The target is a DUF1353 domain-containing protein from Mesorhizobium, and the binder is a 67-residue minibinder.

Target sequence: MTAGELSRDARQVFMRAALAVKPKPSPAGKPKFLGPPAAVVPFSDWNYYYTRDPLEWHSDTDTNHKVSVPIGFVTDLASIPSAFWTLLPKTASYTYAAIIHDYLYWTQPCSREDADNMLKAVMEELKVAELKIVTIYQGVRFGGEASWTNNAAAKAKGEKRVLKLFPTDMKISWEQWKIEPDVFA

Starting binder sequence: MSPIELIKEFVKIIEQAYKEGKIEEVEEVLDVIIALVDEGKFDLEDARKFVKETGNETLIRLFEEKV

Backbone model:
Amino acid sequence: MTAGELSRDARQVFMRAALAVKPKPSPAGKPKFLGPPAAVVPFSDWNYYYTRDPLEWHSDTDTNHKVSVPIGFVTDLASIPSAFWTLLPKTASYTYAAIIHDYLYWTQPCSREDADNMLKAVMEELKVAELKIVTIYQGVRFGGEASWTNNAAAKAKGEKRVLKLFPTDMKISWEQWKIEPDVFA
Amino acid sequence: MSPIELIKEFVKIIEQAYKEGKIEEVEEVLDVIIALVDEGKFDLEDARKFVKETGNETLIRLFEEKV
């Protein structure tokens, strides 16, 4: 298996496994995530996803570190470089860590280092094995600047990532939906 | 951090995982190294060099199987 095949397949493999469990009202075993469990819905391309519930997180140790991901946030989870997706346990809770990180990379309310530190904190709270946390953290420190810079450029050109209208057609891709009039908040 | 510095860091991680008997984690981090080589982020010969420098025949064999 080539690295390119592994990278693309690994993220999609992860998401297909994580989303195979039907959305539920709450992951009761996740006391740090406020609000209902986030339902995450794939576009037909399985490269882009959107949230159907809010996802909220806060740090136990730094009261300034909190994240509220709105309903309708569209993400390709690219803030974690593709190579690292094999390290993540294929469960819905680790999808939340990736979504929080991508949201921070899109909104940029803090430094990229702060966003990466919040990813690390979420993974620690989710009990990811320490060696995997270190590997993923170094990966985003090494490879995250391009995603961060590209997001800033896309935002400056007017790209929107929060939907107010959701597709009803199961066959619609992100590329098709994003050009519909008035779909963004 | 440079690509060489990151390769060295990942090699330290696989050495630690190996010492702890966590062979699945060794293979997972090796997969990451190879993926980054295939994406052009790491130089293959640099990665091979630092894996060989461990002197660990098991790690070297696992690396070469994934190349």

Every structure and every binding effect described here is computed, not measured; the effects are plausible, but they remain predictions.

The first variant carries E25L + V29T, both on the binder's second helix. In the starting design, which is the current lead, E25 lies lightly against the target's A129, L131 and K132, and V29 makes only slight contact with the target's T135. There is reason to expect that E25L + V29T makes binding to the target neither stronger nor weaker, so the lead stays as it was. In the new model, L25 rests more firmly on the target's L131 and K132, while T29 shifts to a light touch on the target's L87. A likely reading is that leucine gains apolar contact with L131 but gives up a negative charge near the positive K132, and that these roughly cancel.

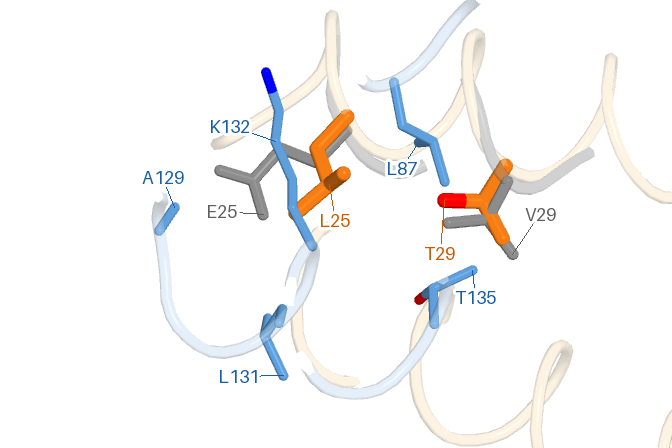
Close-up of E25L + V29T, with the old side chains in gray, the new ones in orange and the target's L87, A129, L131, K132 and T135 in blue. These views use one predicted model apiece and draw its polar contacts as dashes; a bond that most other predictions lack is treated as absent in the text.

The next variant carries F10L + V67A. F10, on the binder's first helix, sits against the target's F84 and T135. V67 is the last residue of the binder and has no lasting contact with the target. Against the running best, F10L + V67A likely wins on binding, and by a large margin, so both edits are carried forward. L10 now makes only slight contact with the target's T135, and A67 touches nothing steadily. Elsewhere, binder residues M1, E9 and E25 gain contacts with the target's F142, Q138 and L131 in turn, while A35 loses A83 and F42 loses F142. Leucine is smaller than phenylalanine, which may let the neighboring residues settle differently. Since V67A touches nothing before or after, F10L is the likelier source of the gain, though the pair was never split.

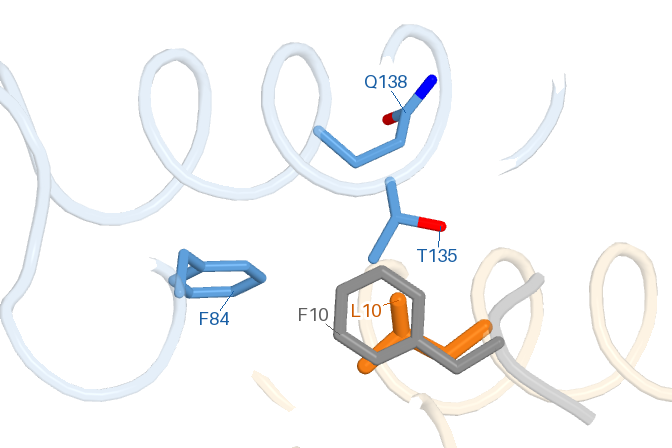
Close-up of F10L, with the target's F84, T135 and Q138.

On the current lead, another variant carries I34T + L36N, both on the second helix. I34 has no steady contact with the target. L36 lies against the target's A83 and F84. It is through I34T + L36N that the binder is modified, and its predicted affinity for the target falls sharply; the lead is unchanged. T34 still has no steady target contact, and N36 keeps only a light touch on A83 and F84. Asparagine is polar, so it probably suits this apolar pair less well than leucine does. I34T could also contribute in some way that the contacts do not show.

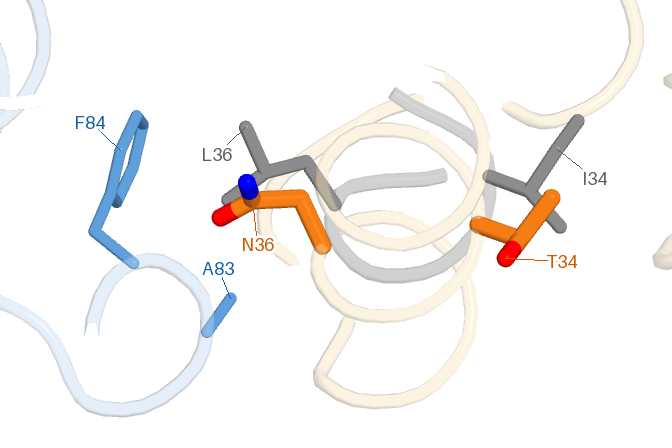
Close-up of I34T + L36N, with the target's A83 and F84.

Now consider L6M + V32M. L6, on the first helix, sits against the target's Q138 and F142; V32, on the second, sits against the target's F84 and L87. There is reason to expect that L6M + V32M makes binding to the target much weaker, and the lead stays. The model does not place the new side chains reliably, so their contacts cannot be read. Methionine is apolar like the residues it replaces, but longer and more flexible, and that may be the difficulty at one site or both.

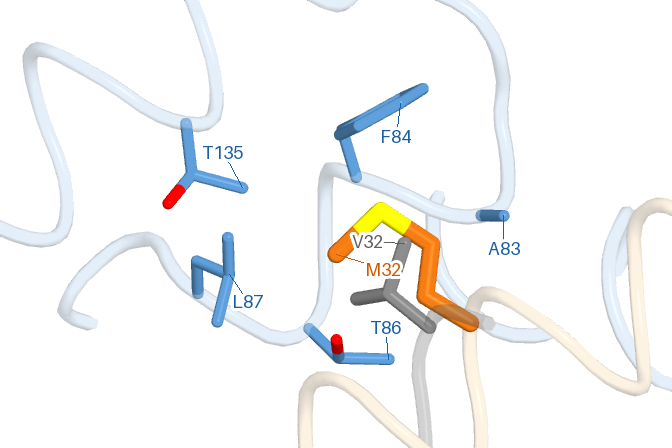
Close-up of V32M, with the target's A83, F84, T86, L87 and T135.

V32M also appears beside a different partner, in V32M + F42I. V32 again starts against the target's F84 and L87, while F42, in a loop after the second helix, has no steady target contact in the current lead. Against the running best, V32M + F42I likely loses on binding, by a wide margin, and neither edit is kept. This time the pose can be read: M32 touches the target's A83, F84 and T135, I42 touches nothing steadily, and the binder's V29 loses its contact with T135. M32 therefore has contacts of its own, and they do not explain the size of the drop.

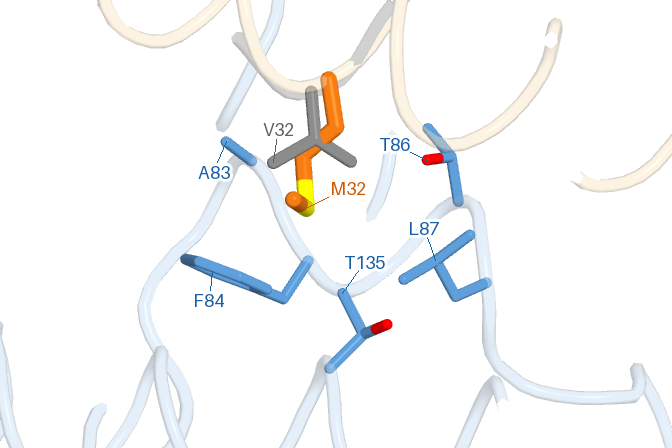
Close-up of V32M as it appears beside F42I, with the target's A83, F84, T86, L87 and T135.

The variant L6N + L10F changes two first-helix positions. L6 sits against the target's Q138 and F142, and L10 only brushes the target's T135. It is through L6N + L10F that the binder is modified, and its predicted affinity for the target drops a long way; the lead stands. N6 holds on to F142 but loses Q138. F10 reaches the target's F84, T135 and Q138, and the binder's E28 gains contact with L87. More contact at position 10 does not bring a better prediction. One plausible cost is the polar asparagine where an apolar leucine had faced F142, though the two edits cannot be separated here.

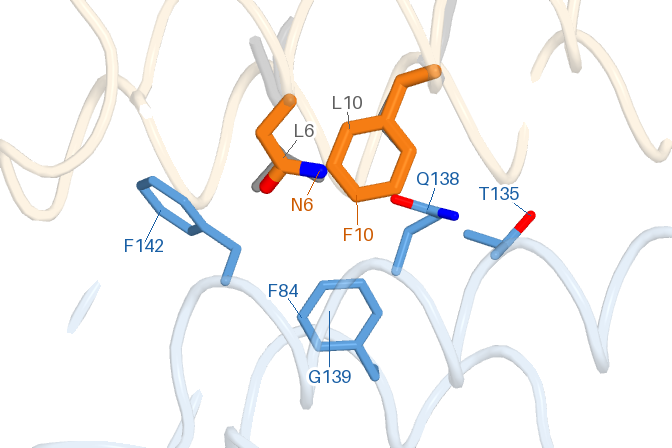
Close-up of L6N + L10F, with the target's F84, T135, Q138, G139 and F142.

Next, V32L + E39Q, both on the second helix. V32 sits against the target's F84 and L87. E39 lies against the target's G4 and hydrogen-bonds to its S7. There is reason to expect that V32L + E39Q makes binding to the target far weaker, so the lead is unchanged. Neither new side chain is placed reliably, which leaves no contacts to interpret. Leucine is apolar like valine but larger, and glutamine lacks glutamate's negative charge; either change could matter.

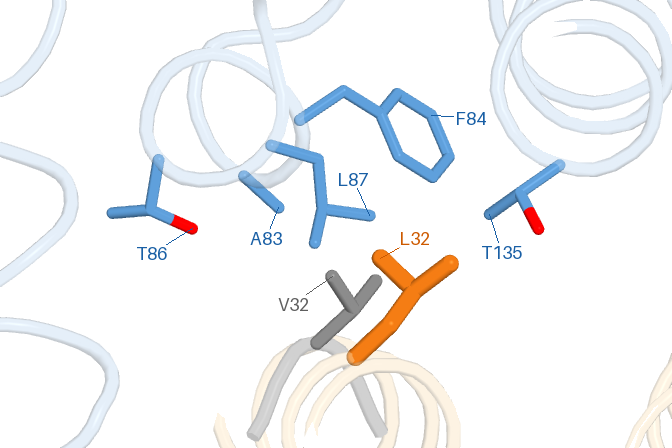
Close-up of V32L, with the target's A83, F84, T86, L87 and T135.

The variant Q16R + K52R changes one residue at the interface and one away from it. Q16, on the first helix, lies against the target's L131. K52, on the third helix, has no steady target contact. Against the running best, Q16R + K52R likely wins on binding, by a clear margin, and both edits join the lead. R16 keeps its contact with L131 and adds a salt bridge with the target's E130, while R52 still touches nothing steadily. The attraction between a positive arginine and a negative glutamate is the probable reason. K52R keeps the same charge away from the target, so it seems the lesser contributor, but it was not tried alone.

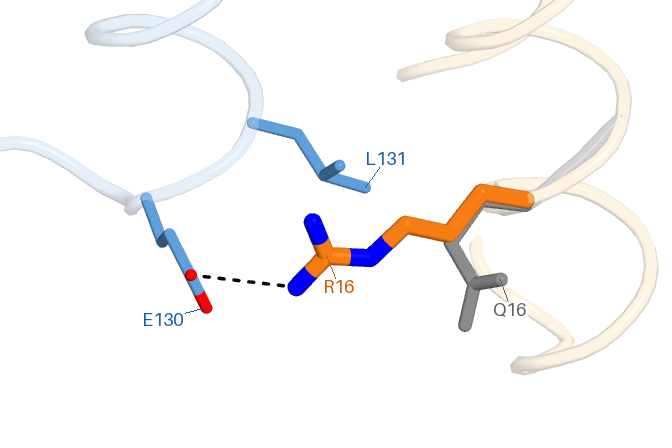
Close-up of Q16R, with the target's E130 and L131.

On this updated lead comes L10H + L36W. L10 has a slight contact with the target's T135, and L36 lies against the target's A83 and F84. It is through L10H + L36W that the binder is modified, and its predicted affinity for the target falls heavily; neither edit is kept. The model gives no dependable position for H10 or W36. Tryptophan is much bulkier than leucine and histidine is more polar, so either could disturb the fit, but no readable contact tells us which.

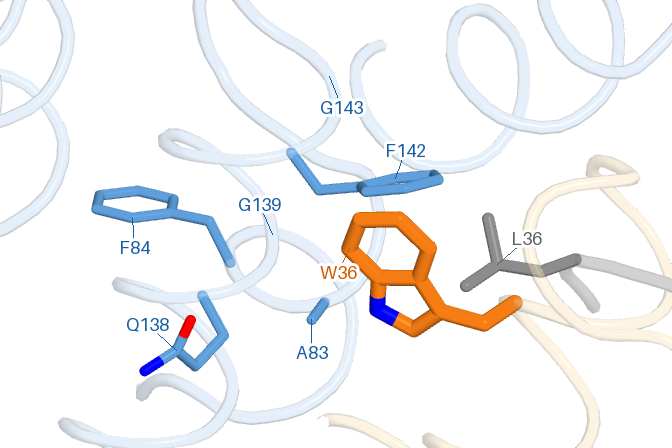
Close-up of L36W, with the target's A83, F84, Q138, G139, F142 and G143.

The variant E9K + E39Q alters two glutamates. E9, on the first helix, rests against the target's Q138; E39, on the second, makes only light contact with the target's A83 in the current lead. There is reason to expect that E9K + E39Q leaves binding to the target neither stronger nor weaker, and the lead stays. K9 still rests on Q138, and Q39 forms a hydrogen bond to the target's S82. Q138 is uncharged, which may be why reversing the charge at position 9 costs little. Together the two edits look tolerated.

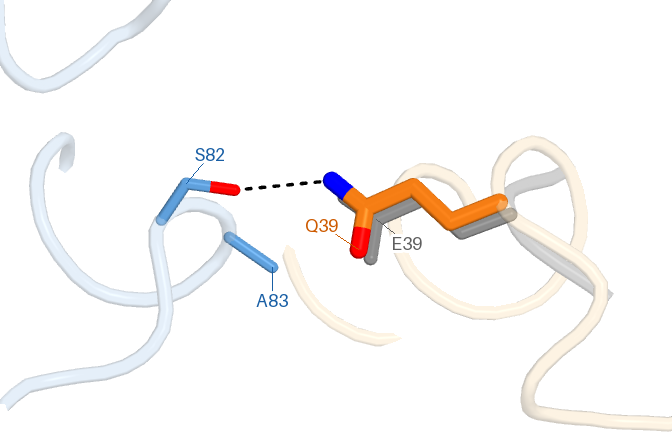
Close-up of E39Q, with the target's S82 and A83.

I13A + V32S shortens two side chains. I13, on the first helix, sits against the target's V134 and T135, and V32 against the target's F84 and L87. Against the running best, I13A + V32S likely loses on binding, and by a great deal, so the lead is kept. A13 has only faint contact with the target's L131 and V134. S32 hydrogen-bonds to the backbone of the target's A83 and still touches F84, but loses L87. Around them, the binder's L10 gains T135, and A17 and V29 gain L131, while R16 and E25 lose L131. The likely cost is apolar contact surface, which the new hydrogen bond does not appear to repay.

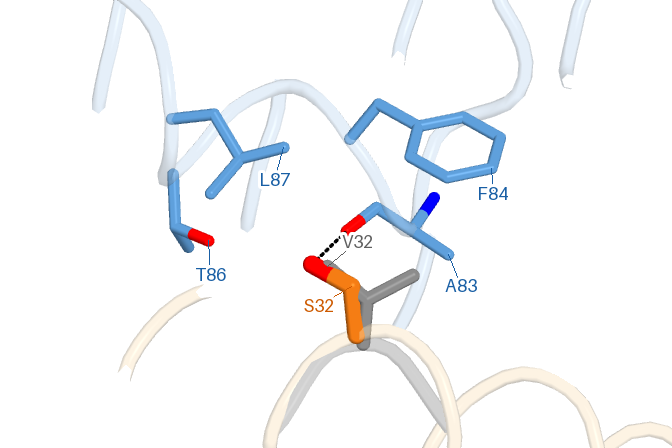
Close-up of V32S, with the target's A83, F84, T86 and L87.

L6K + E39W pairs a new charge with a large aromatic ring. L6 sits against the target's Q138 and F142, and E39 lightly against the target's A83. It is through L6K + E39W that the binder is modified, and its predicted affinity for the target falls steeply; the lead does not change. The binder now sits differently on the target. K6 has no steady target contact, and W39 lies against the target's F84, G139 and F142. A charged lysine is a poor match for the apolar side of this site, which may be part of the cause, but with the whole pose altered the loss cannot be pinned to one edit.

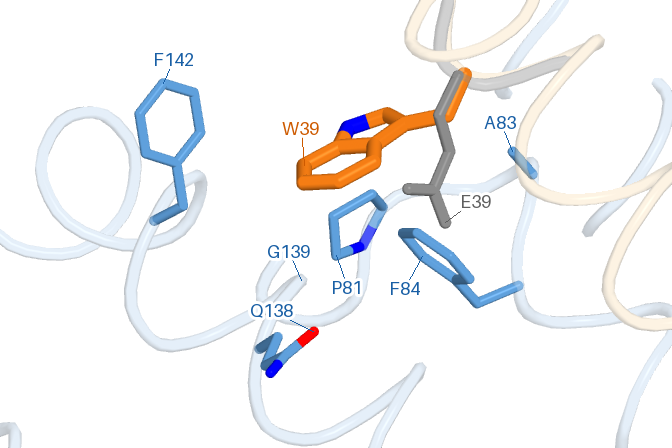
Close-up of E39W, with the old binder laid onto the new pose and the target's P81, A83, F84, Q138, G139 and F142.

P3V + E39Y touches the start of the first helix and the later part of the second. P3 lies against the target's F142, and E39 lightly against the target's A83. There is reason to expect that P3V + E39Y makes binding to the target much weaker, and neither edit is carried forward. V3 keeps its place on F142, and Y39 lies against the target's L6 and A83. No contact in this pair is visibly lost, so the contacts do not explain the result.

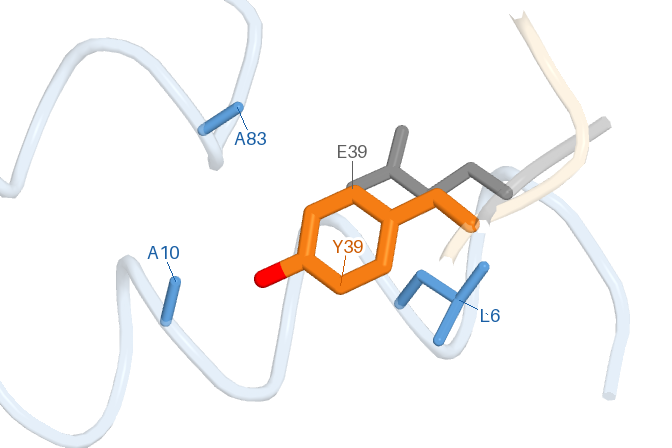
Close-up of E39Y, with the target's L6, A10 and A83.

I13R + A35S puts polar groups at two apolar positions. I13 sits against the target's V134 and T135, and A35, on the second helix, only grazes the target's A83. Against the running best, I13R + A35S likely loses on binding, plainly though not drastically, so the lead remains. R13 keeps V134 but loses T135, and S35 still only grazes A83. The binder's L10, V29 and F42 gain the target's T135, L131 and F142 in turn, while R16 and E25 lose L131. A charged arginine probably suits a site beside V134 less well than isoleucine does.

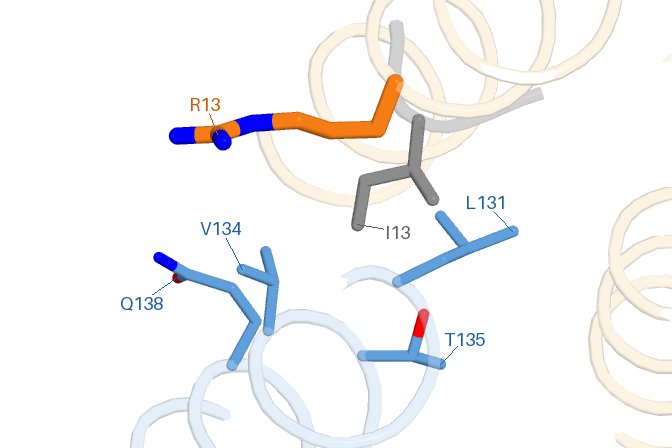
Close-up of I13R, with the target's L131, V134, T135 and Q138.

A17G + V29I joins a smaller residue on the first helix to a larger one on the second. A17 has slight contact with the target's L131, and V29 sits against the target's T135. It is through A17G + V29I that the binder is modified, and its predicted affinity for the target rises clearly; both edits enter the lead. G17 keeps the same slight contact with L131, while I29 touches both L131 and T135. The added apolar contact from isoleucine is a likely reason, although the part played by A17G is not isolated.

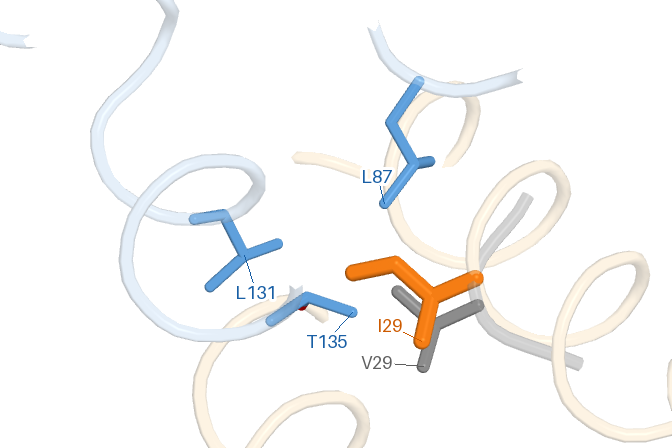
Close-up of V29I, with the target's L87, L131 and T135.

That variant is the best overall. It differs from the starting design by F10L, V67A, Q16R, K52R, A17G and V29I, and its predicted binding is far stronger than that of the start.

Final binder sequence: MSPIELIKELVKIIERGYKEGKIEEVEEILDVIIALVDEGKFDLEDARKFVRETGNETLIRLFEEKA

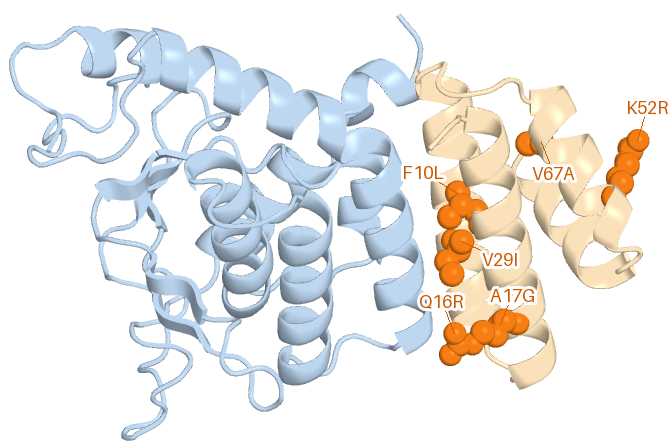
The whole final complex, with the target in pale blue, the binder in pale orange and the side chains that differ from the start as orange spheres.

What does this target want from a binder? The predictions favor a mostly apolar face with charges at its edges. Binder L6 sits on the target's Q138 and F142, I13 on L131, V134 and T135, V32 on A83, F84 and L87, and L36 on A83 and F84. These positions are best left as compact apolar residues. Every change tried at them sits in a losing variant, whether polar, charged, shorter or longer, though always with a partner edit. The warning is strongest at V32, where methionine loses beside two different partners, and leucine and serine lose as well.

Position 29 favors isoleucine, which reaches L131 and T135; threonine there came in a variant that only tied. Position 10 favors leucine over phenylalanine, even though phenylalanine makes more contact, a reminder that more contact is not always better.

Charge is favored where the target offers its opposite. Arginine at 16 pairs with the target's E130, and E28, never altered, pairs with K132. Position 9 seems to accept either charge beside Q138. At position 39, glutamine looks tolerable in one pairing, while tryptophan and tyrosine appear only in variants that lose, so large aromatics there are a risk. P3, against F142, is also safer kept, although the evidence against valine is tied up with E39Y.